The binder covers a surface made of an exposed β-strand and the helices on either side of it, where hydrophobic side chains are bordered by polar and acidic ones. This surface belongs to an alpha/beta fold hydrolase from Bacilli, and the sequence used may be a single domain of that protein.

Target sequence: MKIQTDYLTAPNLFLKGKKNKFAYREMGEKKGIPLVLLTHLSATLDNWDPLLINTLAENHWVIVFDNVGVGLSDGKVPKTIEEMADGALEFIHGLNVEQVDLLG

Starting 90-residue minibinder: QKLNMPVILFQSEGGKIRMLIRDVDSPKELEEVVERFQSSEEAPVIDEEDSDYTEKVANKLSKMPSYKNKSKEEIEKIAEFIVFIAKKAN

The predicted pose of the binder on its target:
Amino acid sequence: MKIQTDYLTAPNLFLKGKKNKFAYREMGEKKGIPLVLLTHLSATLDNWDPLLINTLAENHWVIVFDNVGVGLSDGKVPKTIEEMADGALEFIHGLNVEQVDLLG
Amino acid sequence: QKLNMPVILFQSEGGKIRMLIRDVDSPKELEEVVERFQSSEEAPVIDEEDSDYTEKVANKLSKMPSYKNKSKEEIEKIAEFIVFIAKKAN
Repeated sequence: MKIQTDYLTAPNLFLKGKKNKFAYREMGEKKGIPLVLLTHLSATLDNWDPLLINTLAENHWVIVFDNVGVGLSDGKVPKTIEEMADGALEFIHGLNVEQVDLLG
Repeated sequence: QKLNMPVILFQSEGGKIRMLIRDVDSPKELEEVVERFQSSEEAPVIDEEDSDYTEKVANKLSKMPSYKNKSKEEIEKIAEFIVFIAKKAN
């Protein structure tokens, strides 16, 4: 059930939402409620402090992703905050899990 | 370098949103906060029907040291982003 413990060496994974394709990484144990990290409005999944992510991954299922229009995800950066939020929600719903915890 | 960042943890379940906003000083402190949040020990319940919900989040963020150098407009955009996600998650 352990997937990957090291953020820097974790592979880039891809997920198709209803409208967009998202790049993401996951670390820790794939068990329970995932902790999905929300990036700054223009930051990419590579912009997190590795010590922070690896510390979280010791006891949590941690997911980082590129929102619409940034990094390895497709689309264009949305013009409104609501549209950016809709992009993040598309990714979250695409995970097909019963519940997520969000960290921002 | 120290971690002096706002941490906003939220979970939407059954139309209720739990939100915890904190500054943390280290990755270990953040992990401990997450663990307590996932066990439901710390988070207040925020009523989704509260119309000034975004304003409450923005006000809390504006008081945090890590937000000292952000404009009121930037803080409001961050609060709006978080609230939109929290209301629609799950």

Initially, the binder's first strand pairs with target Leu102 and Gly104. Its first helix lies against target Leu52, Leu56 and His60, and its third helix against the target helix carrying Ile81 and Ala85. All structures and outcomes here are computed predictions, with no laboratory measurement behind them.

Each design is made from, and compared with, the best one so far, called the parent sequence. Residues belong to the binder unless marked as the target's.

## Design 1: positions 6, 31 and 88

Changing proline 6 to tyrosine, glutamate 31 to valine and lysine 88 to tyrosine ranks far worse. The binder can no longer be placed reliably, so only the old contacts offer clues. Glu31 hydrogen-bonds to target Asn59 and His60, and Lys88 forms salt bridges with target Glu82 and Asp86. Neither replacement can reproduce those interactions, although any of the three substitutions could be responsible.

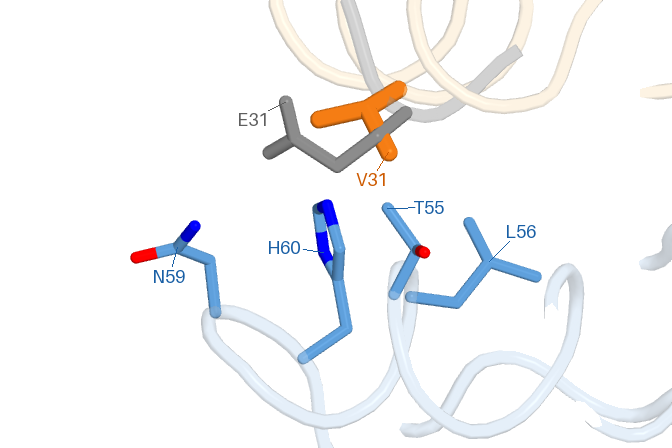
Glutamate 31 (old side chain, gray) to valine (new, orange), with target Thr55, Leu56, Asn59 and His60 in blue. These views use one predicted model apiece and draw its polar contacts as dashes; only those that persist from model to model count as bonds in the text.

## Design 2: positions 6, 13 and 81

Proline 6 to tyrosine, glutamate 13 to asparagine and phenylalanine 81 to serine are together strongly disfavored, again with no dependable model of the complex. Pro6 and Glu13 only graze the target, whereas Phe81 rests among target Leu41, Ile81, Met84 and Ala85. Serine would probably leave that hydrophobic patch unfilled, but Tyr6, shared with design 1, is also suspect.

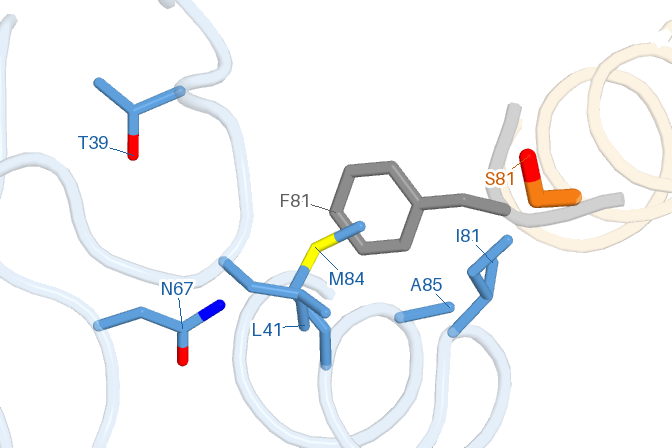
Phenylalanine 81 to serine, near target Leu41, Ile81, Met84 and Ala85.

## Design 3: positions 35, 81 and 89

With glutamate 35 to serine, phenylalanine 81 to tyrosine and alanine 89 to leucine, the design ranks better and becomes the parent sequence. Ser35 hydrogen-bonds to target His60, which the glutamate hardly reached. Tyr81 preserves the ring's hydrophobic contacts, and the longer side chain at 89 now lies against target Leu89 and Leu102. The added bond and packing plausibly outweigh losses such as the Lys88 salt bridge to target Glu82, though their shares cannot be separated.

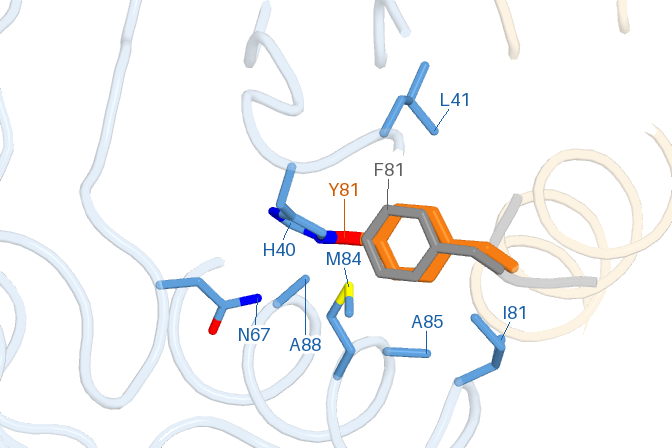
Phenylalanine 81 to tyrosine, near target Leu41, Asn67, Ile81, Met84 and Ala85.

## Design 4: positions 13, 35 and 80

Glutamate 13 to serine, serine 35 to asparagine and glutamate 80 to serine leave predicted affinity about the same and are not kept. The hydrogen bonds from 13 to target Gln99 and from 35 to target His60 disappear. Ser80 largely withdraws from target Ile81 but also removes a negative charge near target Glu82. These effects may cancel, or each may be small.

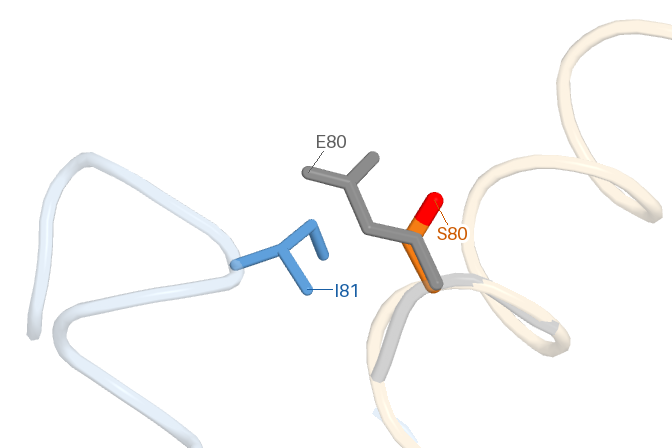
Glutamate 80 to serine, beside target Ile81.

## Design 5: positions 9 and 78

Combining leucine 9 to phenylalanine with isoleucine 78 to methionine is predicted to impair binding, so the parent sequence stands. Phe9 still meets target Leu103, and Met78 newly reaches target Leu41. However, Phe37 leaves target Asp101, and hydrogen bonds to target Gln99 and Ile33 are lost. The new side chains may shift the binder enough to spoil contacts elsewhere.

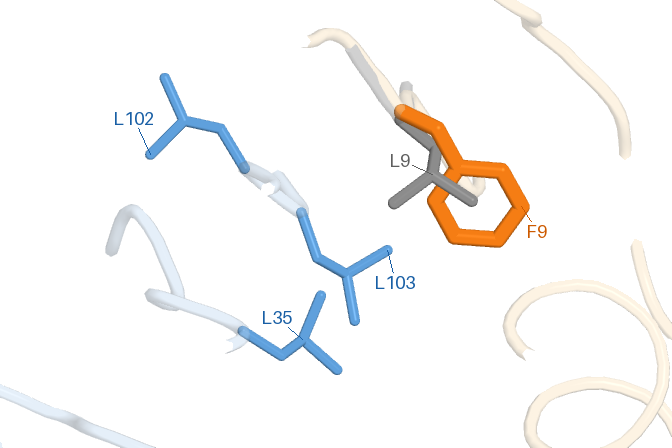
Leucine 9 to phenylalanine, with target Leu35, Leu102 and Leu103.

## Design 6: position 31

The single substitution of glutamate 31 to tyrosine ranks far worse. In the parent sequence, Glu31 fits against target Thr55, Leu56, Asn59 and His60, hydrogen-bonding to the last two. With tyrosine, no convincing bound arrangement emerges. A rigid ring probably cannot match the fit or bonding of a flexible carboxylate, which also casts suspicion on Val31 in design 1.

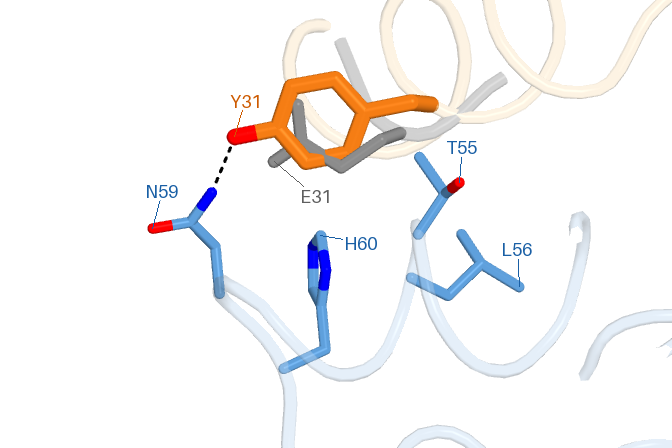
Glutamate 31 to tyrosine, with target Thr55, Leu56, Asn59 and His60.

## Design 7: position 11

Predicted affinity is higher after changing glutamine 11 to arginine, and the substitution is carried forward. Glutamine hydrogen-bonds to target Gln99 and Asp101, whereas arginine lies along both and forms a salt bridge with the aspartate. Nearby, the Ser12 backbone replaces Glu13 as a hydrogen-bond partner of target Gln99. Pairing a positive side chain with the acidic residue on the target strand is the likely benefit.

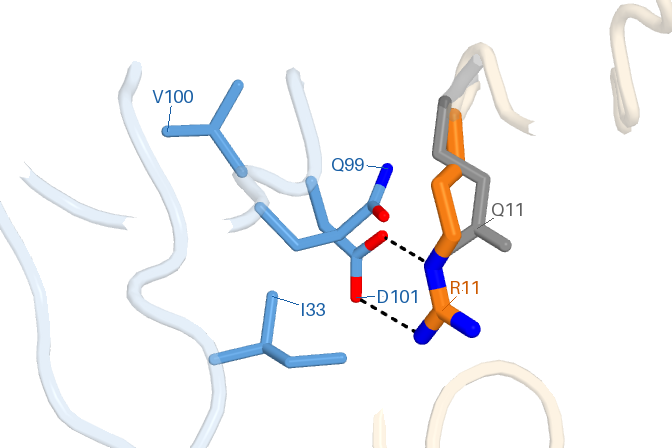
Glutamine 11 to arginine, with target Ile33, Gln99, Val100 and Asp101.

## Design 8: positions 5, 11 and 37

The calculation strongly disfavors methionine 5 to tryptophan, arginine 11 to asparagine and phenylalanine 37 to aspartate in combination. Trp5 reaches beyond target Leu52 to target Trp48 and Asp49, but target Asp101 loses both its salt bridge with Arg11 and its contact with Phe37. Asp37 finds no stable partner and may be repelled by that carboxylate. The wider contact at 5 evidently does not rescue the design.

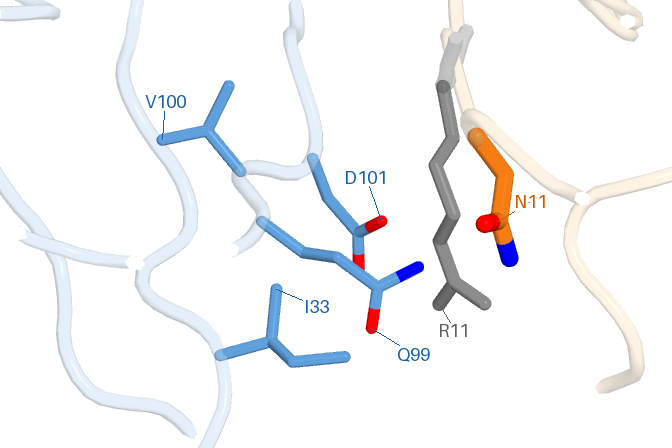
Arginine 11 to asparagine, near target Gln99 and Asp101.

## Design 9: position 8

Changing isoleucine 8 to tyrosine makes little difference to the ranking, and isoleucine stays. Both residues form the same backbone hydrogen bond with target Gly104, which probably explains the tolerance. The ring adds some packing on that glycine, while Arg11 and Ser12 lose contact with target Gln99.

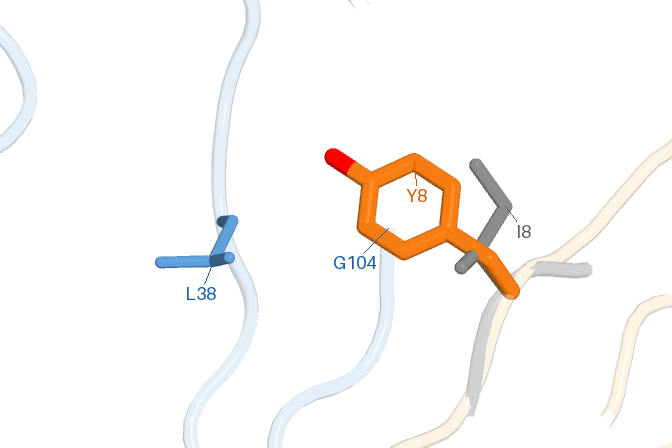
Isoleucine 8 to tyrosine, with target Leu38 and Gly104.

## Design 10: positions 48 and 84

Glutamate 48 to alanine with phenylalanine 84 to isoleucine is predicted to bind better, and both enter the parent sequence. Loop position 48 has no consistent target contact in either form. Ile84 stays against target Glu82 and Ala85 but gives up target Leu89, while Lys88 regains salt bridges with target Glu82 and Asp86. A smaller neighbor may give the lysine room, although removing the charge at 48 could also contribute.

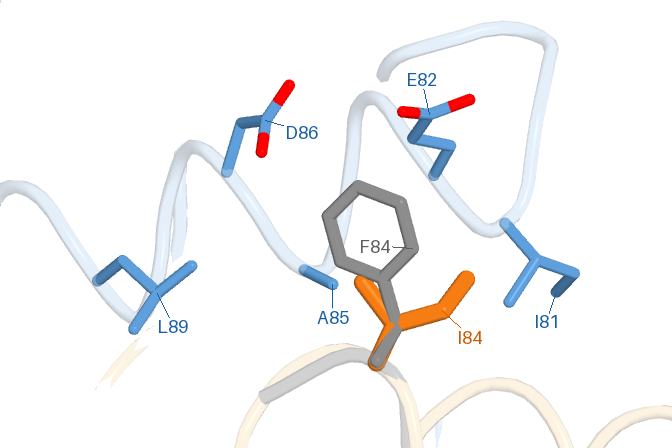
Phenylalanine 84 to isoleucine, near target Glu82, Ala85, Asp86 and Leu89.

## Design 11: position 28

The calculation is essentially indifferent to changing lysine 28 to leucine, which is not adopted. Either side chain on this first-helix site only brushes target Thr55, so leucine probably has little surface to bury. A backbone hydrogen bond between Glu31 and target His60 is lost without evident cost.

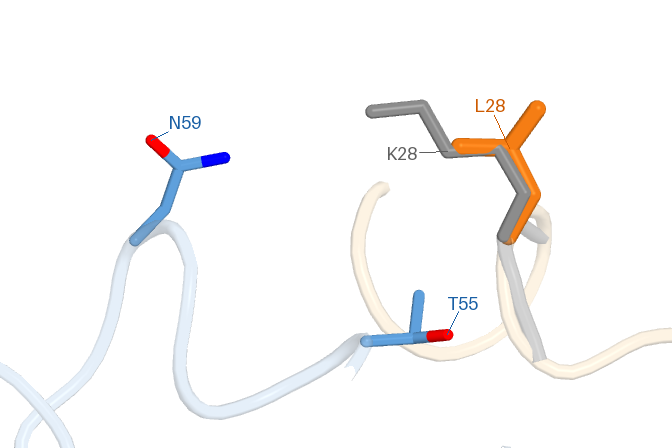
Lysine 28 to leucine, with target Thr55 and Asn59.

## Design 12: positions 8, 31 and 84

Predicted affinity is lower with isoleucine 8 to threonine, glutamate 31 to asparagine and isoleucine 84 to phenylalanine. Thr8 maintains the strand pairing. Asn31 still hydrogen-bonds to target Asn59 and His60 but no longer packs against the histidine, and Leu30 separates from target Leu52. Phe84 adds contact with target Ile81 yet reverses part of design 10. The shorter, neutral residue at 31 and the restored ring are both plausible causes.

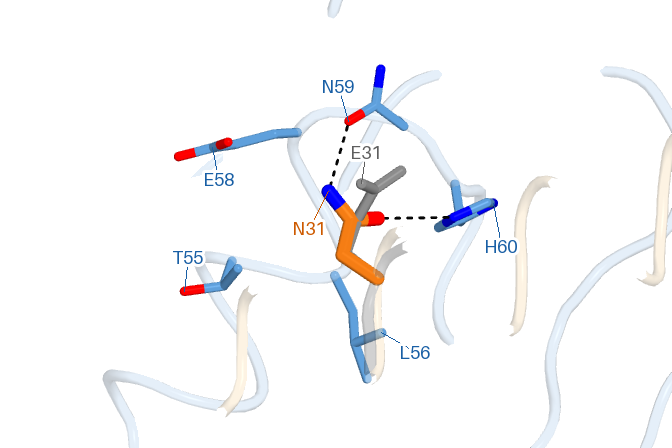
Glutamate 31 to asparagine, near target Thr55, Leu56, Asn59 and His60.

## Design 13: positions 8, 80 and 81

The design carrying isoleucine 8 to asparagine, glutamate 80 to isoleucine and tyrosine 81 to histidine ranks worse. Direct contacts explain little: Asn8 still pairs with target Gly104, Ile80 meets target Ile81, and His81 retains target Ile81, Met84 and Ala85. The smaller, more polar histidine may suit this hydrophobic patch less well. Elsewhere, Val7 loses target Leu103 and Arg11 loses target Gln99.

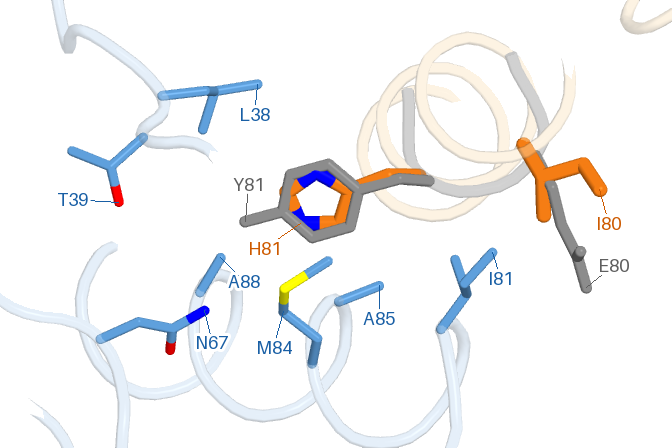
Tyrosine 81 to histidine and glutamate 80 to isoleucine, near target Ile81, Met84 and Ala85.

## Design 14: position 45

Changing valine 45 to glutamate leaves the ranking about level, so valine is retained. Neither residue at this third-strand site makes lasting contact with the target, consistent with the added charge having little effect.

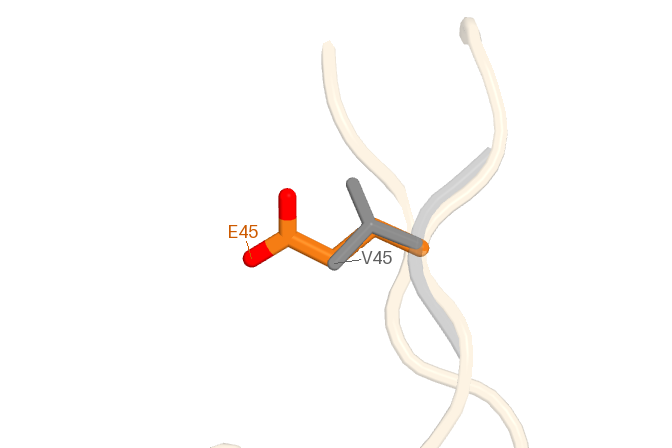
Valine 45 to glutamate, with no target residue close enough to draw.

## Design 15: position 35

With serine 35 to threonine, predicted binding is much the same, and the parent sequence keeps serine. Both carry a hydroxyl and hydrogen-bond to target His60, so the extra methyl group appears to be accommodated without benefit.

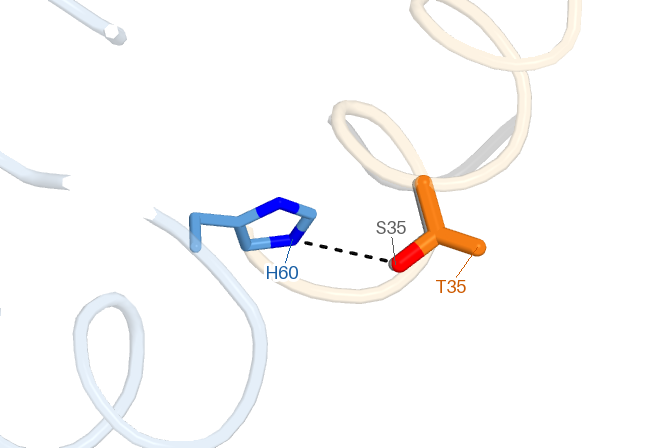
Serine 35 to threonine, beside target His60.

## Design 16: positions 6, 53 and 82

Proline 6 to alanine, tyrosine 53 to phenylalanine and isoleucine 82 to aspartate are jointly favored by the calculation and carried forward. Ile82 scarcely reaches target Leu38, whereas Asp82 hydrogen-bonds to target His40, against which Ile78 and Tyr81 now also settle. Position 6 still only skims target Gly104, and position 53, in the second helix, stays off the interface. Engaging the histidine is the most visible explanation, but alanine may also suit a strand better than proline does.

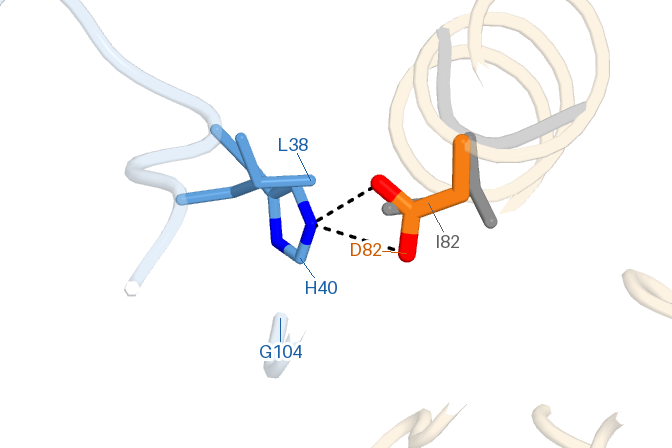
Isoleucine 82 to aspartate, with target Leu38, His40 and Gly104.

## Design 17: positions 44 and 58

Proline 44 to isoleucine together with alanine 58 to valine ranks about equal to the parent sequence, and neither is kept. These loop and second-helix sites have no stable target contacts before or after. Elsewhere, Ile85 and Leu89 gain packing while the first strand loses contacts with target Leu38 and Gln99, an apparently even exchange.

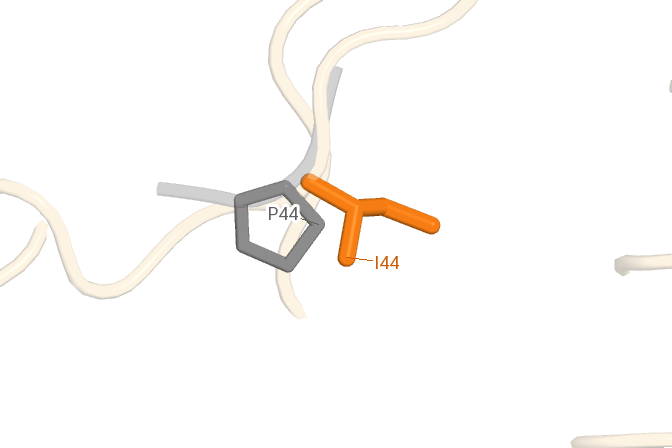
Proline 44 to isoleucine, with no target residue near enough to show.

## Design 18: positions 11, 37 and 60

Changing arginine 11 to glutamine, phenylalanine 37 to leucine and lysine 60 to isoleucine is predicted to impair binding severely. Gln11 offers target Asp101 a hydrogen bond in place of the salt bridge, and Leu37 no longer rests against it. As in design 8, weakening both contacts accompanies a large decline. Position 60 lies off the interface either way, though an effect on the binder's own fold cannot be excluded.

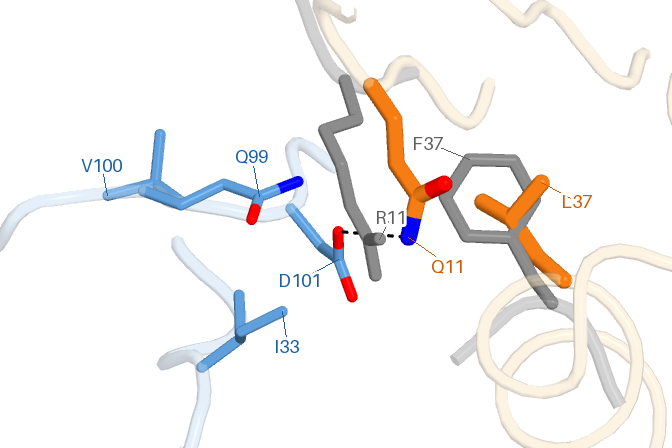
Arginine 11 to glutamine and phenylalanine 37 to leucine, near target Gln99 and Asp101.

## Design 19: positions 5, 7 and 30

Methionine 5 to leucine, valine 7 to serine and leucine 30 to alanine give a design that is predicted to bind worse. The original side chains form a hydrophobic cluster over target Leu52, Leu56 and Leu103, and all three replacements make only glancing contact. Shorter or more polar residues probably leave these leucines poorly covered.

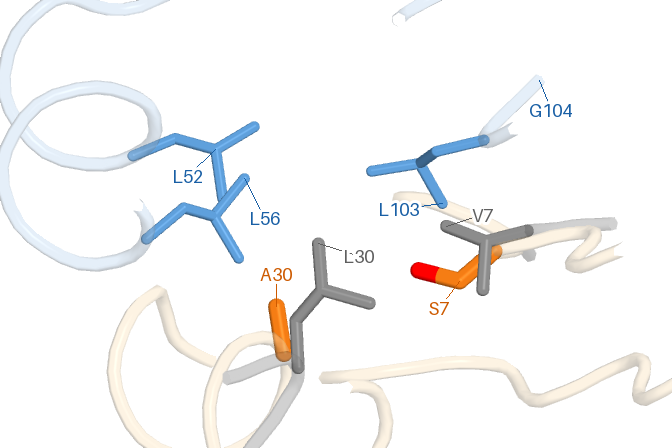
Leucine 30 to alanine and valine 7 to serine, with target Leu52, Leu56, Leu103 and Gly104.

## What the target asks of a binder

Design 16 is the best overall and ranks far better than the start. It combines Ser35, Tyr81 and Leu89 from design 3, Arg11 from design 7, and Ala48 and Ile84 from design 10 with its own Ala6, Phe53 and Asp82.

Final sequence: QKLNMAVILFRSEGGKIRMLIRDVDSPKELEEVVSRFQSSEEAPVIDAEDSDFTEKVANKLSKMPSYKNKSKEEIEKIAEYDVIIAKKLN

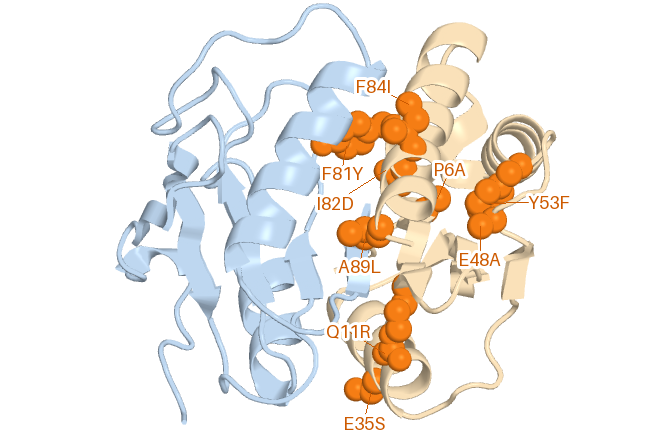
The whole final complex, with the target pale blue, the binder pale orange and side chains that differ from the start as orange spheres.

The predictions favor a strand whose backbone pairs with target Gly104 and Leu102 through positions 8 and 10. Beside it, hydrophobic side chains at 5, 7, 9 and 30 should be large enough to cover target Leu52, Leu56 and Leu103, though extra bulk at 5 or 9 appears only in disfavored designs.

The clearest preferences, each isolated by a single substitution, are arginine over glutamine at 11, opposite target Asp101, and glutamate over tyrosine at 31, beside target Asn59 and His60. Phe37, Gln38 and a small polar residue at 35 complete this region.

On the third helix, where the evidence comes from combined substitutions, the favored pattern is a large aromatic at 81, aspartate at 82 for target His40, aliphatic residues at 84 and 89, and lysine at 88 for target Glu82 and Asp86.

The calculations argue against replacing Glu31, stripping target Asp101 of its partners, shrinking the hydrophobic cluster or placing a smaller polar residue at 81. The substitutions tried at peripheral positions 28, 44, 45 and 58 offer no predicted advantage.